User: What is the target, and where does the binder sit?

Reply: It is a CooT family nickel-binding protein from Chloroflexota. The site is a largely hydrophobic surface of strands and neighboring loops, covered by two helices of a 69-residue minibinder.

User: Here is the target sequence: MCLSNIFYVDSNGQQQEVMRDVAWMEAHDNGFLFVGLLGEQKFVQGEVRTIDFMDKHSVVLGVNIARHEQVSHASF

And here is the starting binder: QFPLTSAAFLFSFVEALKETNVSKERGLEHLDEMEKYLEYIYKEDLDITDDEYYQIKSKIENFKKELLQ

A model of the two together, with the target as the first chain:
């Protein structure tokens, strides 16, 4: 069973591998704390851009978009 | 072969995403992908129990409802 790998695409569009074999993740204010199989931890600022669990086992993060650009003024 | 599973990571992913300010459209897109994967691993019996499946499925559906209200 392959664990998920975390990638980051920066504002220039450059993608880089952040962490391999991630077993757990938690949200923090402006990003995520990832916990690896051996207990290593890494915090990555950003939002989730794409997910491919079926083939690549990957989660790609990217730069947070300003909240007001993404926030609906709807009643939520 | 490690004991930590795609089900465990998927569970934590759904929980983490719910705690963010993800937009309705992006959130629904991610939840659809997560649900496809959940159904796949359950159908293929890939390191997921019935209890884990229903727990994760419920979390996905509840989050979809929150995004759609």
């Amino acid at each position: 069973m392959c664990l998920s790998n975390i990638f980051y695409v920066d504002s220039n569009g450059q993608q880089q591998e952040v962490m391999r074999d991630v077993a757990w993740m938690e949200a923090h204010d402006n990003g995520f704390l990832f916990v690896g199989l051996l207990g290593e931890q890494k915090f990555v600022q950003g939002e989730v851009r794409t997910i491919d669990f079926m083939d690549k086992h990957s989660v790609v993060l990217g730069v947070n978009i300003a909240r007001h650009e993404q926030v609906s003024h709807a009643s939520f | 072969q490690f004991p930590l599973t795609s089900a465990a990571f998927l569970f934590s992913f759904v929980e983490a995403l719910k705690e963010t300010n993800v937009s309705k459209e992006r959130g629904l897109e991610h939840l659809d992908e997560m649900e496809k994967y959940l159904e796949y691993i359950y159908k293929e019996d890939l390191d997921i129990t019935d209890d884990e499946y229903y727990q994760i499925k419920s979390k996905i559906e509840n989050f979809k409802k929150e995004l759609l209200q």

How do they meet?

Reply: All structures and outcomes here are computed, and none is measured. The binder's first helix runs along target residues A23 to A27, with its F9 and F13 reaching across to target F53. Its second helix covers target V48, I51, F53 and M54.

User: What does the binder replacement H30F do?

Reply: H30, in the second helix, touches target V48 and I51 and hydrogen-bonds to the V48 backbone. With phenylalanine, predicted binding is stronger, making this the best design so far. The ring gives up the hydrogen bond but also reaches target R49 and T50, so broader nonpolar packing probably outweighs the loss.

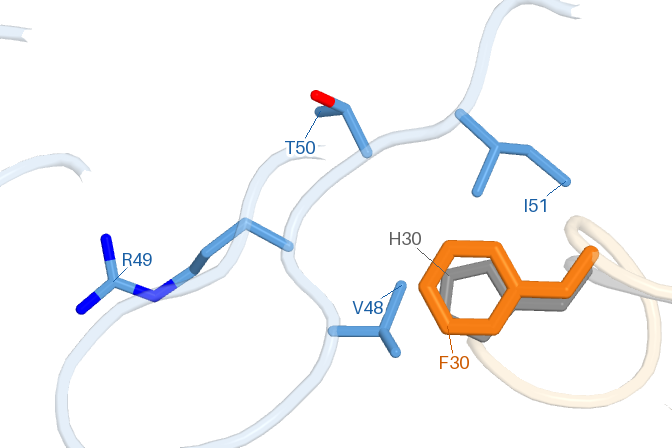
H30F beside target V48, R49, T50 and I51, with the old side chain gray, the new one orange and target residues blue. Only one of the repeated predictions is pictured each time, with dashes for its possible hydrogen bonds; the text counts only contacts that most of the models share.

User: Building on that, what about S12F with F30Y?

Reply: S12 touches target W24 and hydrogen-bonds to the M25 backbone, while F30 covers target V48 through I51. Predicted binding is much weaker, and the model finds no reliable placement. Phenylalanine cannot make serine's hydrogen bond and may crowd the strand, though the added hydroxyl at 30 could also matter.

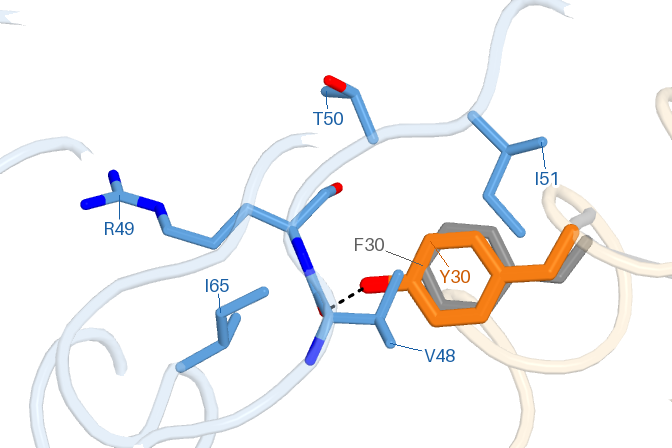
F30Y with target V48, R49, T50, I51 and I65.

User: And E25T, F30H and Y37V together?

Reply: Binder E25 has no consistent contact, F30 lies along the target's V48 strand, and Y37 rests on target F53 and M54. Predicted binding is greatly reduced. Histidine regains its hydrogen bond but loses R49 and T50, undoing the earlier gain. Valine keeps both partners, probably covering them less fully, and T25 makes no lasting contact.

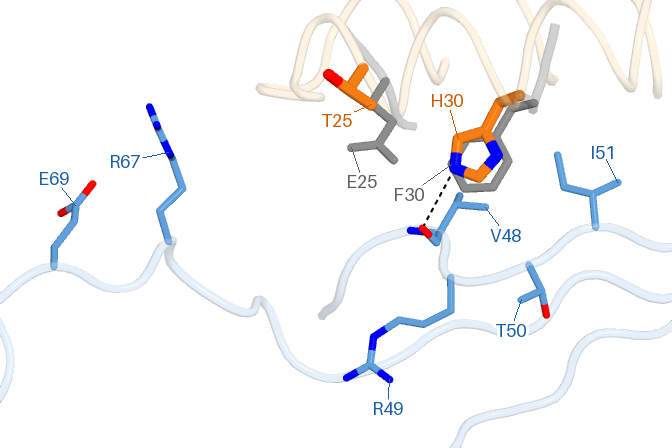
F30H and E25T with target V48 through I51, R67 and E69.

User: How does the L10I, Y40F mutant fare?

Reply: L10 touches target F53, and Y40 touches target M54. Predicted binding is essentially unchanged, so neither replacement is kept. I10 loses its contact while F40 stays on M54, suggesting that the leucine contact and the tyrosine hydroxyl contribute little.

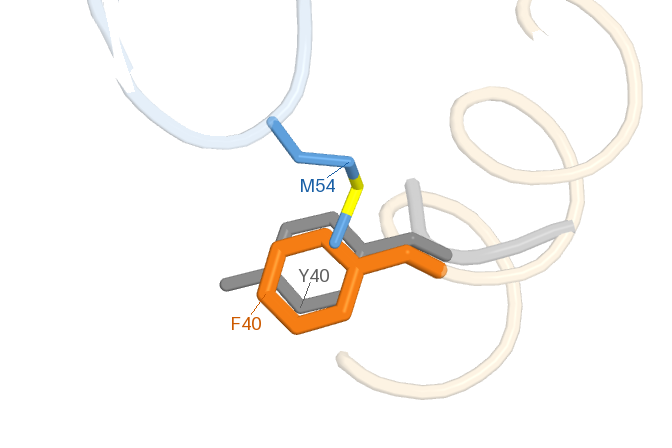
Y40F next to target M54.

User: What happens with T5V, F13N and Y40V?

Reply: T5 touches target L3 and Y40 meets M54, while F13 sits among target M25, V48, I51, F53 and V59. This mutant has far weaker predicted binding and no dependable pose. A small polar asparagine in that hydrophobic hollow is the likeliest cause, though it is not tested alone.

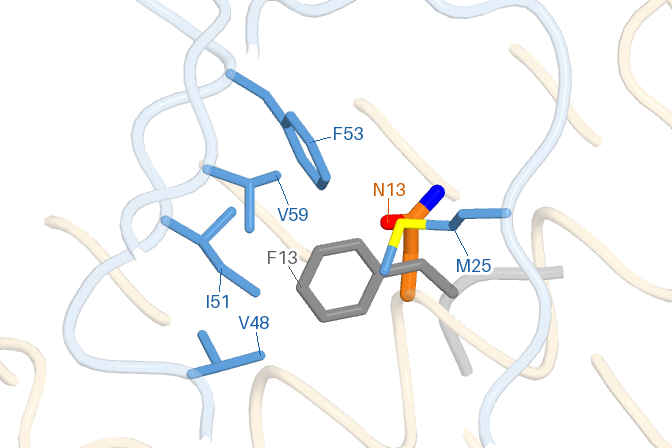
F13N among target M25, V48, I51, F53 and V59.

User: What about T5M, S6I and F9Y?

Reply: T5 contacts target L3, and S6 grazes target M1 and C2. F9 nestles among target S4, V22 through M25, F53 and V59. Predicted binding is reduced. M5 reaches target L37 and I6 meets M1. Y9 hydrogen-bonds to target S4 but loses W24, M25, V59 and a backbone hydrogen bond to A23, so its hydroxyl may displace the ring.

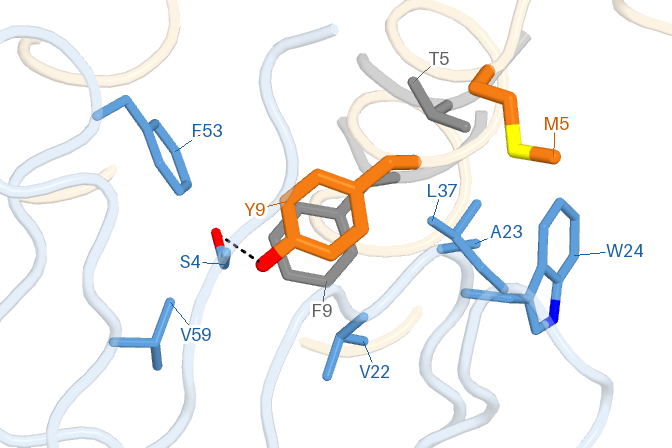
F9Y and T5M with target S4, V22, A23, W24, L37, F53 and V59.

User: And F11N paired with Y37V?

Reply: F11 leans on target W24, and Y37 on target F53 and M54. The pair makes predicted binding weaker. Asparagine lets go of W24, while valine keeps its partners with a smaller surface. Losing either aromatic ring could account for the drop.

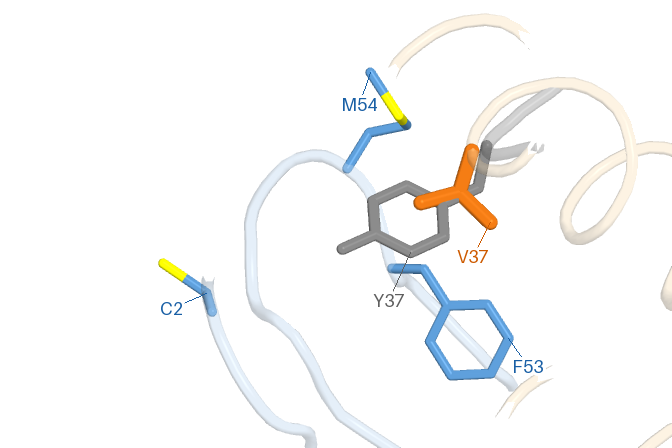
Y37V near target C2, F53 and M54.

User: What do F13H and F30I do?

Reply: F13 fills the hollow between target M25 and I51, and F30 covers the adjoining strand. Predicted binding is sharply reduced, leaving the binder's position uncertain. Histidine brings polar nitrogens into nonpolar surroundings and isoleucine lacks a flat face, so both are plausible causes.

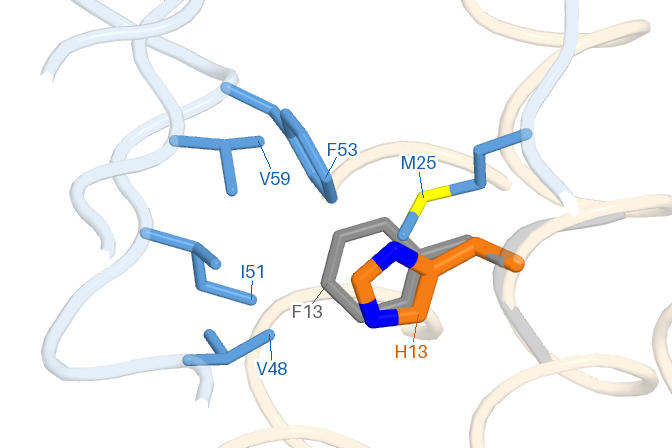
F13H laid onto the earlier design's pose, with target M25, V48, I51, F53 and V59.

User: How about F11Y with E19N?

Reply: F11 contacts target W24, and E19 contacts target A27. Predicted binding stays about the same, and the H30F design remains the base. Tyrosine preserves the W24 contact, while N19 only brushes A27. Position 11 apparently has room for a hydroxyl.

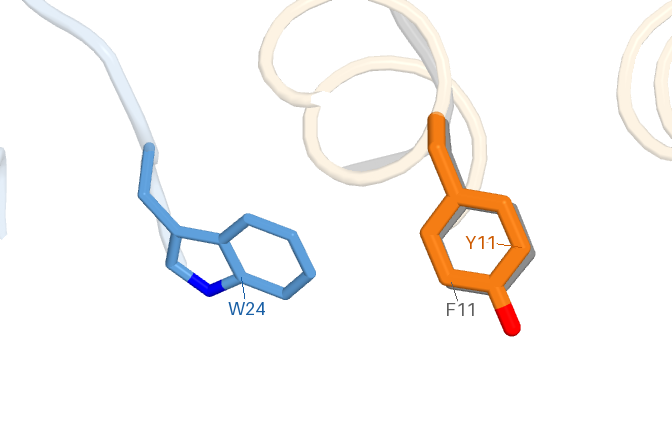
F11Y beside target W24.

User: What comes of L10A, F13I and A16F?

Reply: L10 touches target F53, F13 occupies the central hollow, and A16 fits against target M25, E26, A27 and F32. Predicted binding is much weaker, with no settled arrangement. The mutant probably removes bulk where there is space to fill and adds it where the helix lies close to the target.

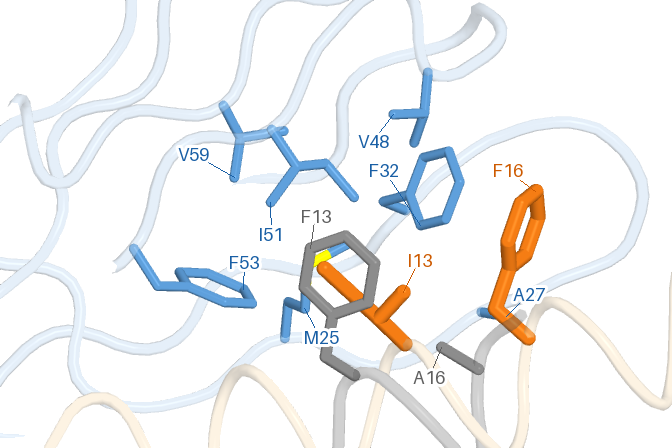
F13I and A16F with target M25, A27, F32, V48, I51, F53 and V59.

User: And F9M, S12I and E25K?

Reply: F9 spans target V22 through M25 and reaches F53, S12 bonds to the target M25 backbone, and binder E25 has no regular partner. Together they leave predicted binding heavily reduced and the pose unresolved. Losing both a rigid ring and a hydrogen-bonding hydroxyl may loosen the first helix.

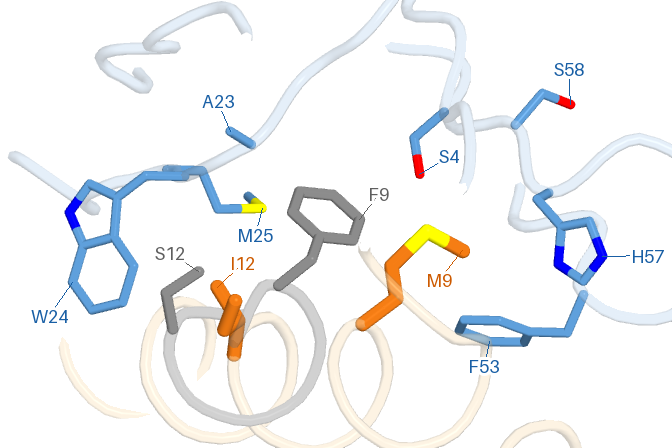
F9M and S12I with target S4, A23, W24, M25, F53, H57 and S58.

User: What about L4F with M34A?

Reply: In the best design so far, L4 sits in a loop without a stable contact, and M34 touches target F53. Predicted binding is improved, and both replacements carry forward. F4 settles on target A23 and L37, while A34 scarcely meets F53 and binder F13 loses target V48 and V59. The ring may anchor the loop, but the two effects cannot be separated.

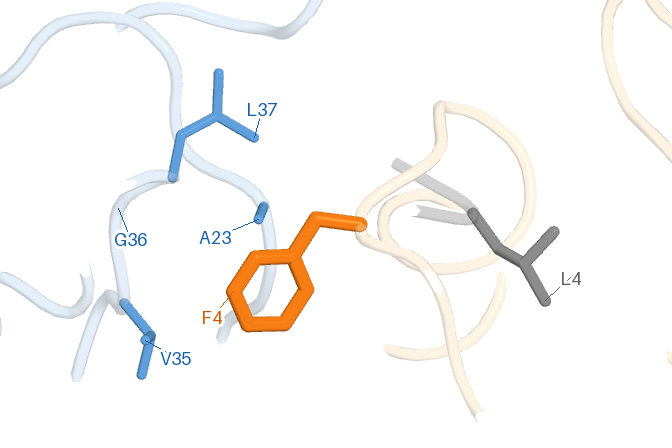
L4F with target A23, V35, G36 and L37.

User: From there, what do F13I, K36I and Y37G do?

Reply: F13 now contacts target M25, I51 and F53, and K36 skims M54. Y37 covers target F53 and M54 and hydrogen-bonds to the C2 backbone. Predicted binding is far weaker. Although I36 gains packing against M54, I13 loses I51, glycine keeps almost nothing, and binder F9 loses F53 and V59. Removing two rings probably hollows out the interface, and glycine may destabilize the helix.

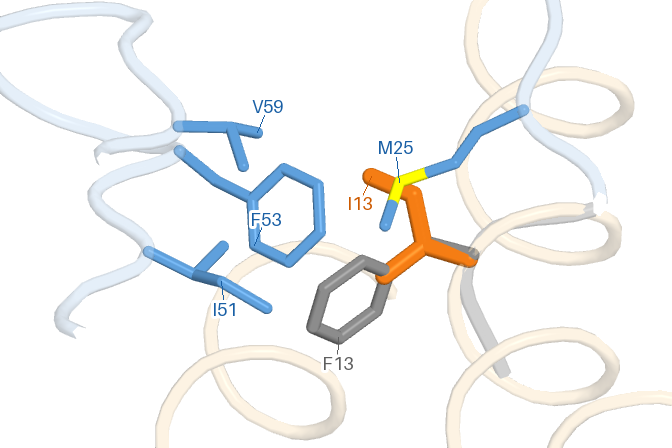
F13I with target M25, I51, F53 and V59.

User: How do S6P, S12D and Y37D fare?

Reply: S6 and Y37 hydrogen-bond to the target C2 backbone, and S12 to that of M25. Predicted binding is severely reduced, and no convincing complex emerges. All three hydroxyls disappear, and the aspartates would put charge beside target W24 and F53, which is likely costly.

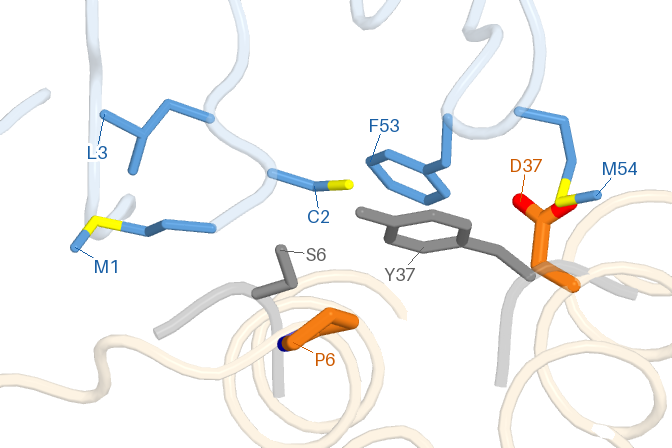
Y37D and S6P with target M1, C2, L3, F53 and M54.

User: And F9A, L10V and E33D?

Reply: F9 fills its broad pocket and L10 touches target F53. E33 contacts target I51 and F53, bonds to the F53 backbone and lies near the like-charged D52. The result is much weaker predicted binding. A9 touches only target L3, V10 loses contact, and D33 trades I51 for D52 while keeping its hydrogen bond. The emptied pocket probably matters most.

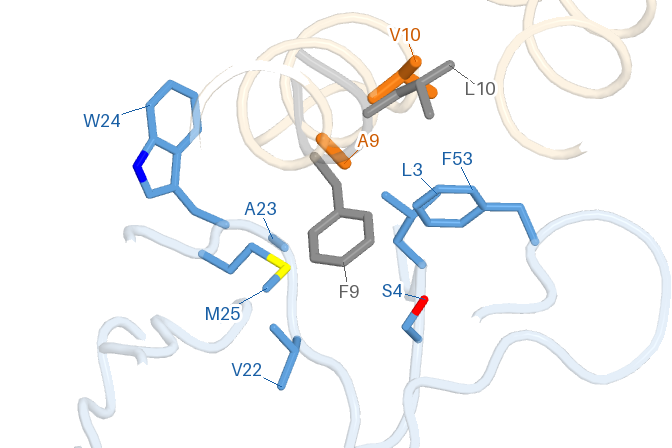
F9A and L10V with target L3, S4, V22 through M25 and F53.

User: What does F9I do alone?

Reply: F9 touches target S4, V22 through M25, F53 and V59. With isoleucine, predicted binding is reduced. I9 keeps A23, W24 and M25 and makes a backbone hydrogen bond to A23, but misses the other partners. Being hydrophobic seems insufficient here without phenylalanine's reach and shape.

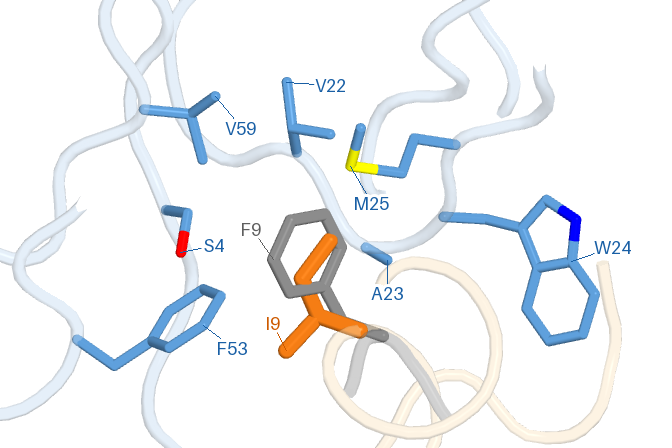
F9I with target S4, V22 through M25, F53 and V59.

User: What about A8W, F9R and F30V?

Reply: A8 touches target W24, F9 holds its pocket, and F30 covers target V48, R49 and I51. Predicted binding is drastically weaker, and the model cannot place the binder confidently. Burying arginine is probably unfavorable, while tryptophan may crowd W24 and valine offers less surface.

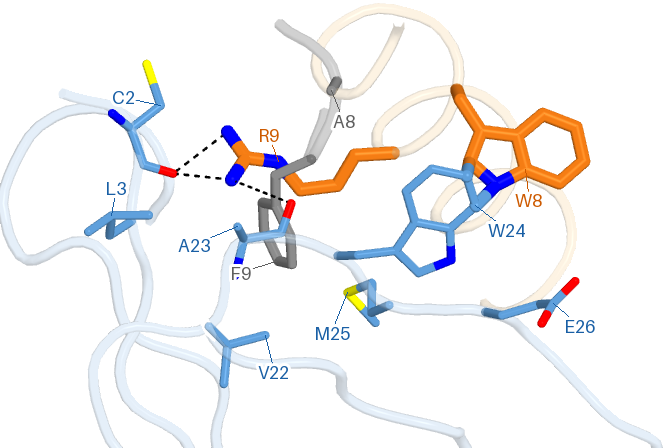
F9R and A8W with target C2, L3 and V22 through E26.

User: And R26A?

Reply: Binder R26 hydrogen-bonds to the backbone of target V48 and R49. Predicted binding is roughly unchanged, so arginine stays. Alanine makes no steady contact; elsewhere, binder E33 gains a hydrogen bond to target M54 and binder S6 loses one to C2. Arginine's bonds may add little because water can satisfy the same groups.

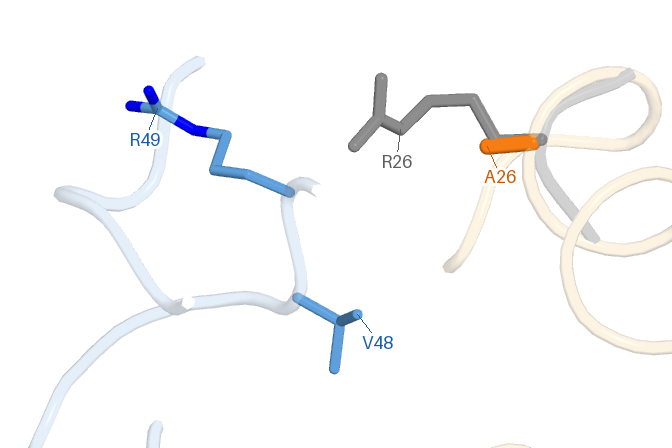
R26A near target V48 and R49.

User: What happens with A8G, F11Y and K36R?

Reply: A8 and F11 both touch target W24, while K36 just reaches target M54. Predicted binding is stronger, and all three are kept. G8 only grazes target A23 and W24, Y11 stays on W24, and R36 remains marginal. Binder F2 now meets W24, and binder E33 adds packing on target D52 and a hydrogen bond to the M54 backbone. Glycine may make room for F2, but no single replacement can be credited.

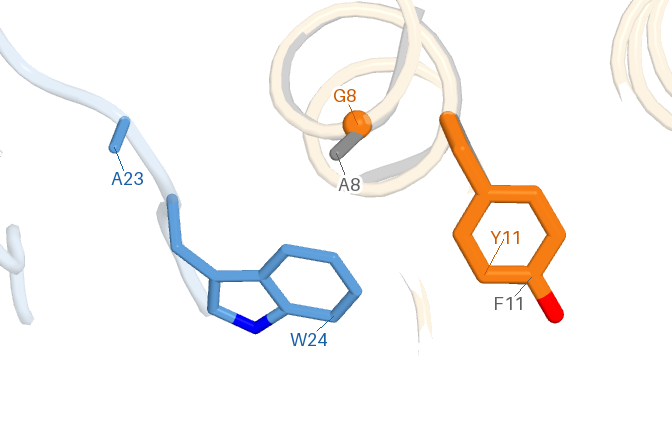
A8G and F11Y beside target A23 and W24.

User: Which design is best overall?

Reply: That mutant, carrying L4F, A8G, F11Y, H30F, M34A and K36R. Its predicted binding is much stronger than the starting design's, and its interface is modelled with confidence.

Its sequence is: QFPFTSAGFLYSFVEALKETNVSKERGLEFLDEAERYLEYIYKEDLDITDDEYYQIKSKIENFKKELLQ

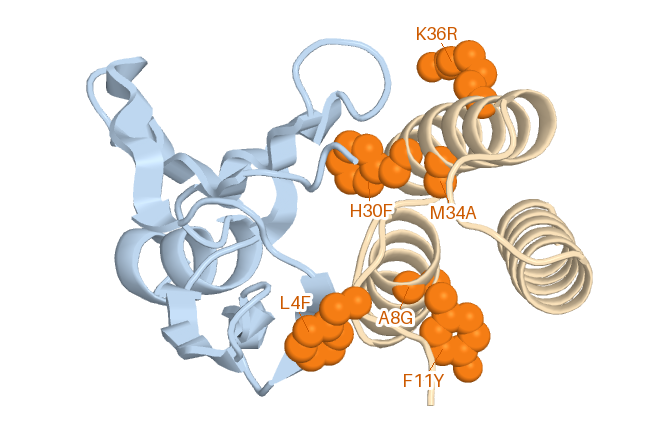
The final complex, with the target pale blue, the binder pale orange and side chains that differ from the start as orange spheres.

User: What does this target want from a binder?

Reply: The predictions favor phenylalanines at binder positions 9 and 13, filling the hydrophobic surface around target M25 and F53, and another at 30 against V48 and I51. Positions 9 and 30 have support from single replacements, whereas 13 is only tested in combinations.

Around that core, the favored design has aromatic rings at 4 against target A23 and L37, at 11 against W24, and at 37 against F53 and M54. It keeps small residues at 8, 12 and 16, where the first helix hugs the target, with serine at 12 bonding to the M25 backbone. Binder positions 10, 19, 26 and 40 appear to tolerate the replacements L10I, E19N, R26A and Y40F.

The predictions argue against shrinking the core rings, putting polar or charged groups in their place, or crowding the close-fitting face of the first helix.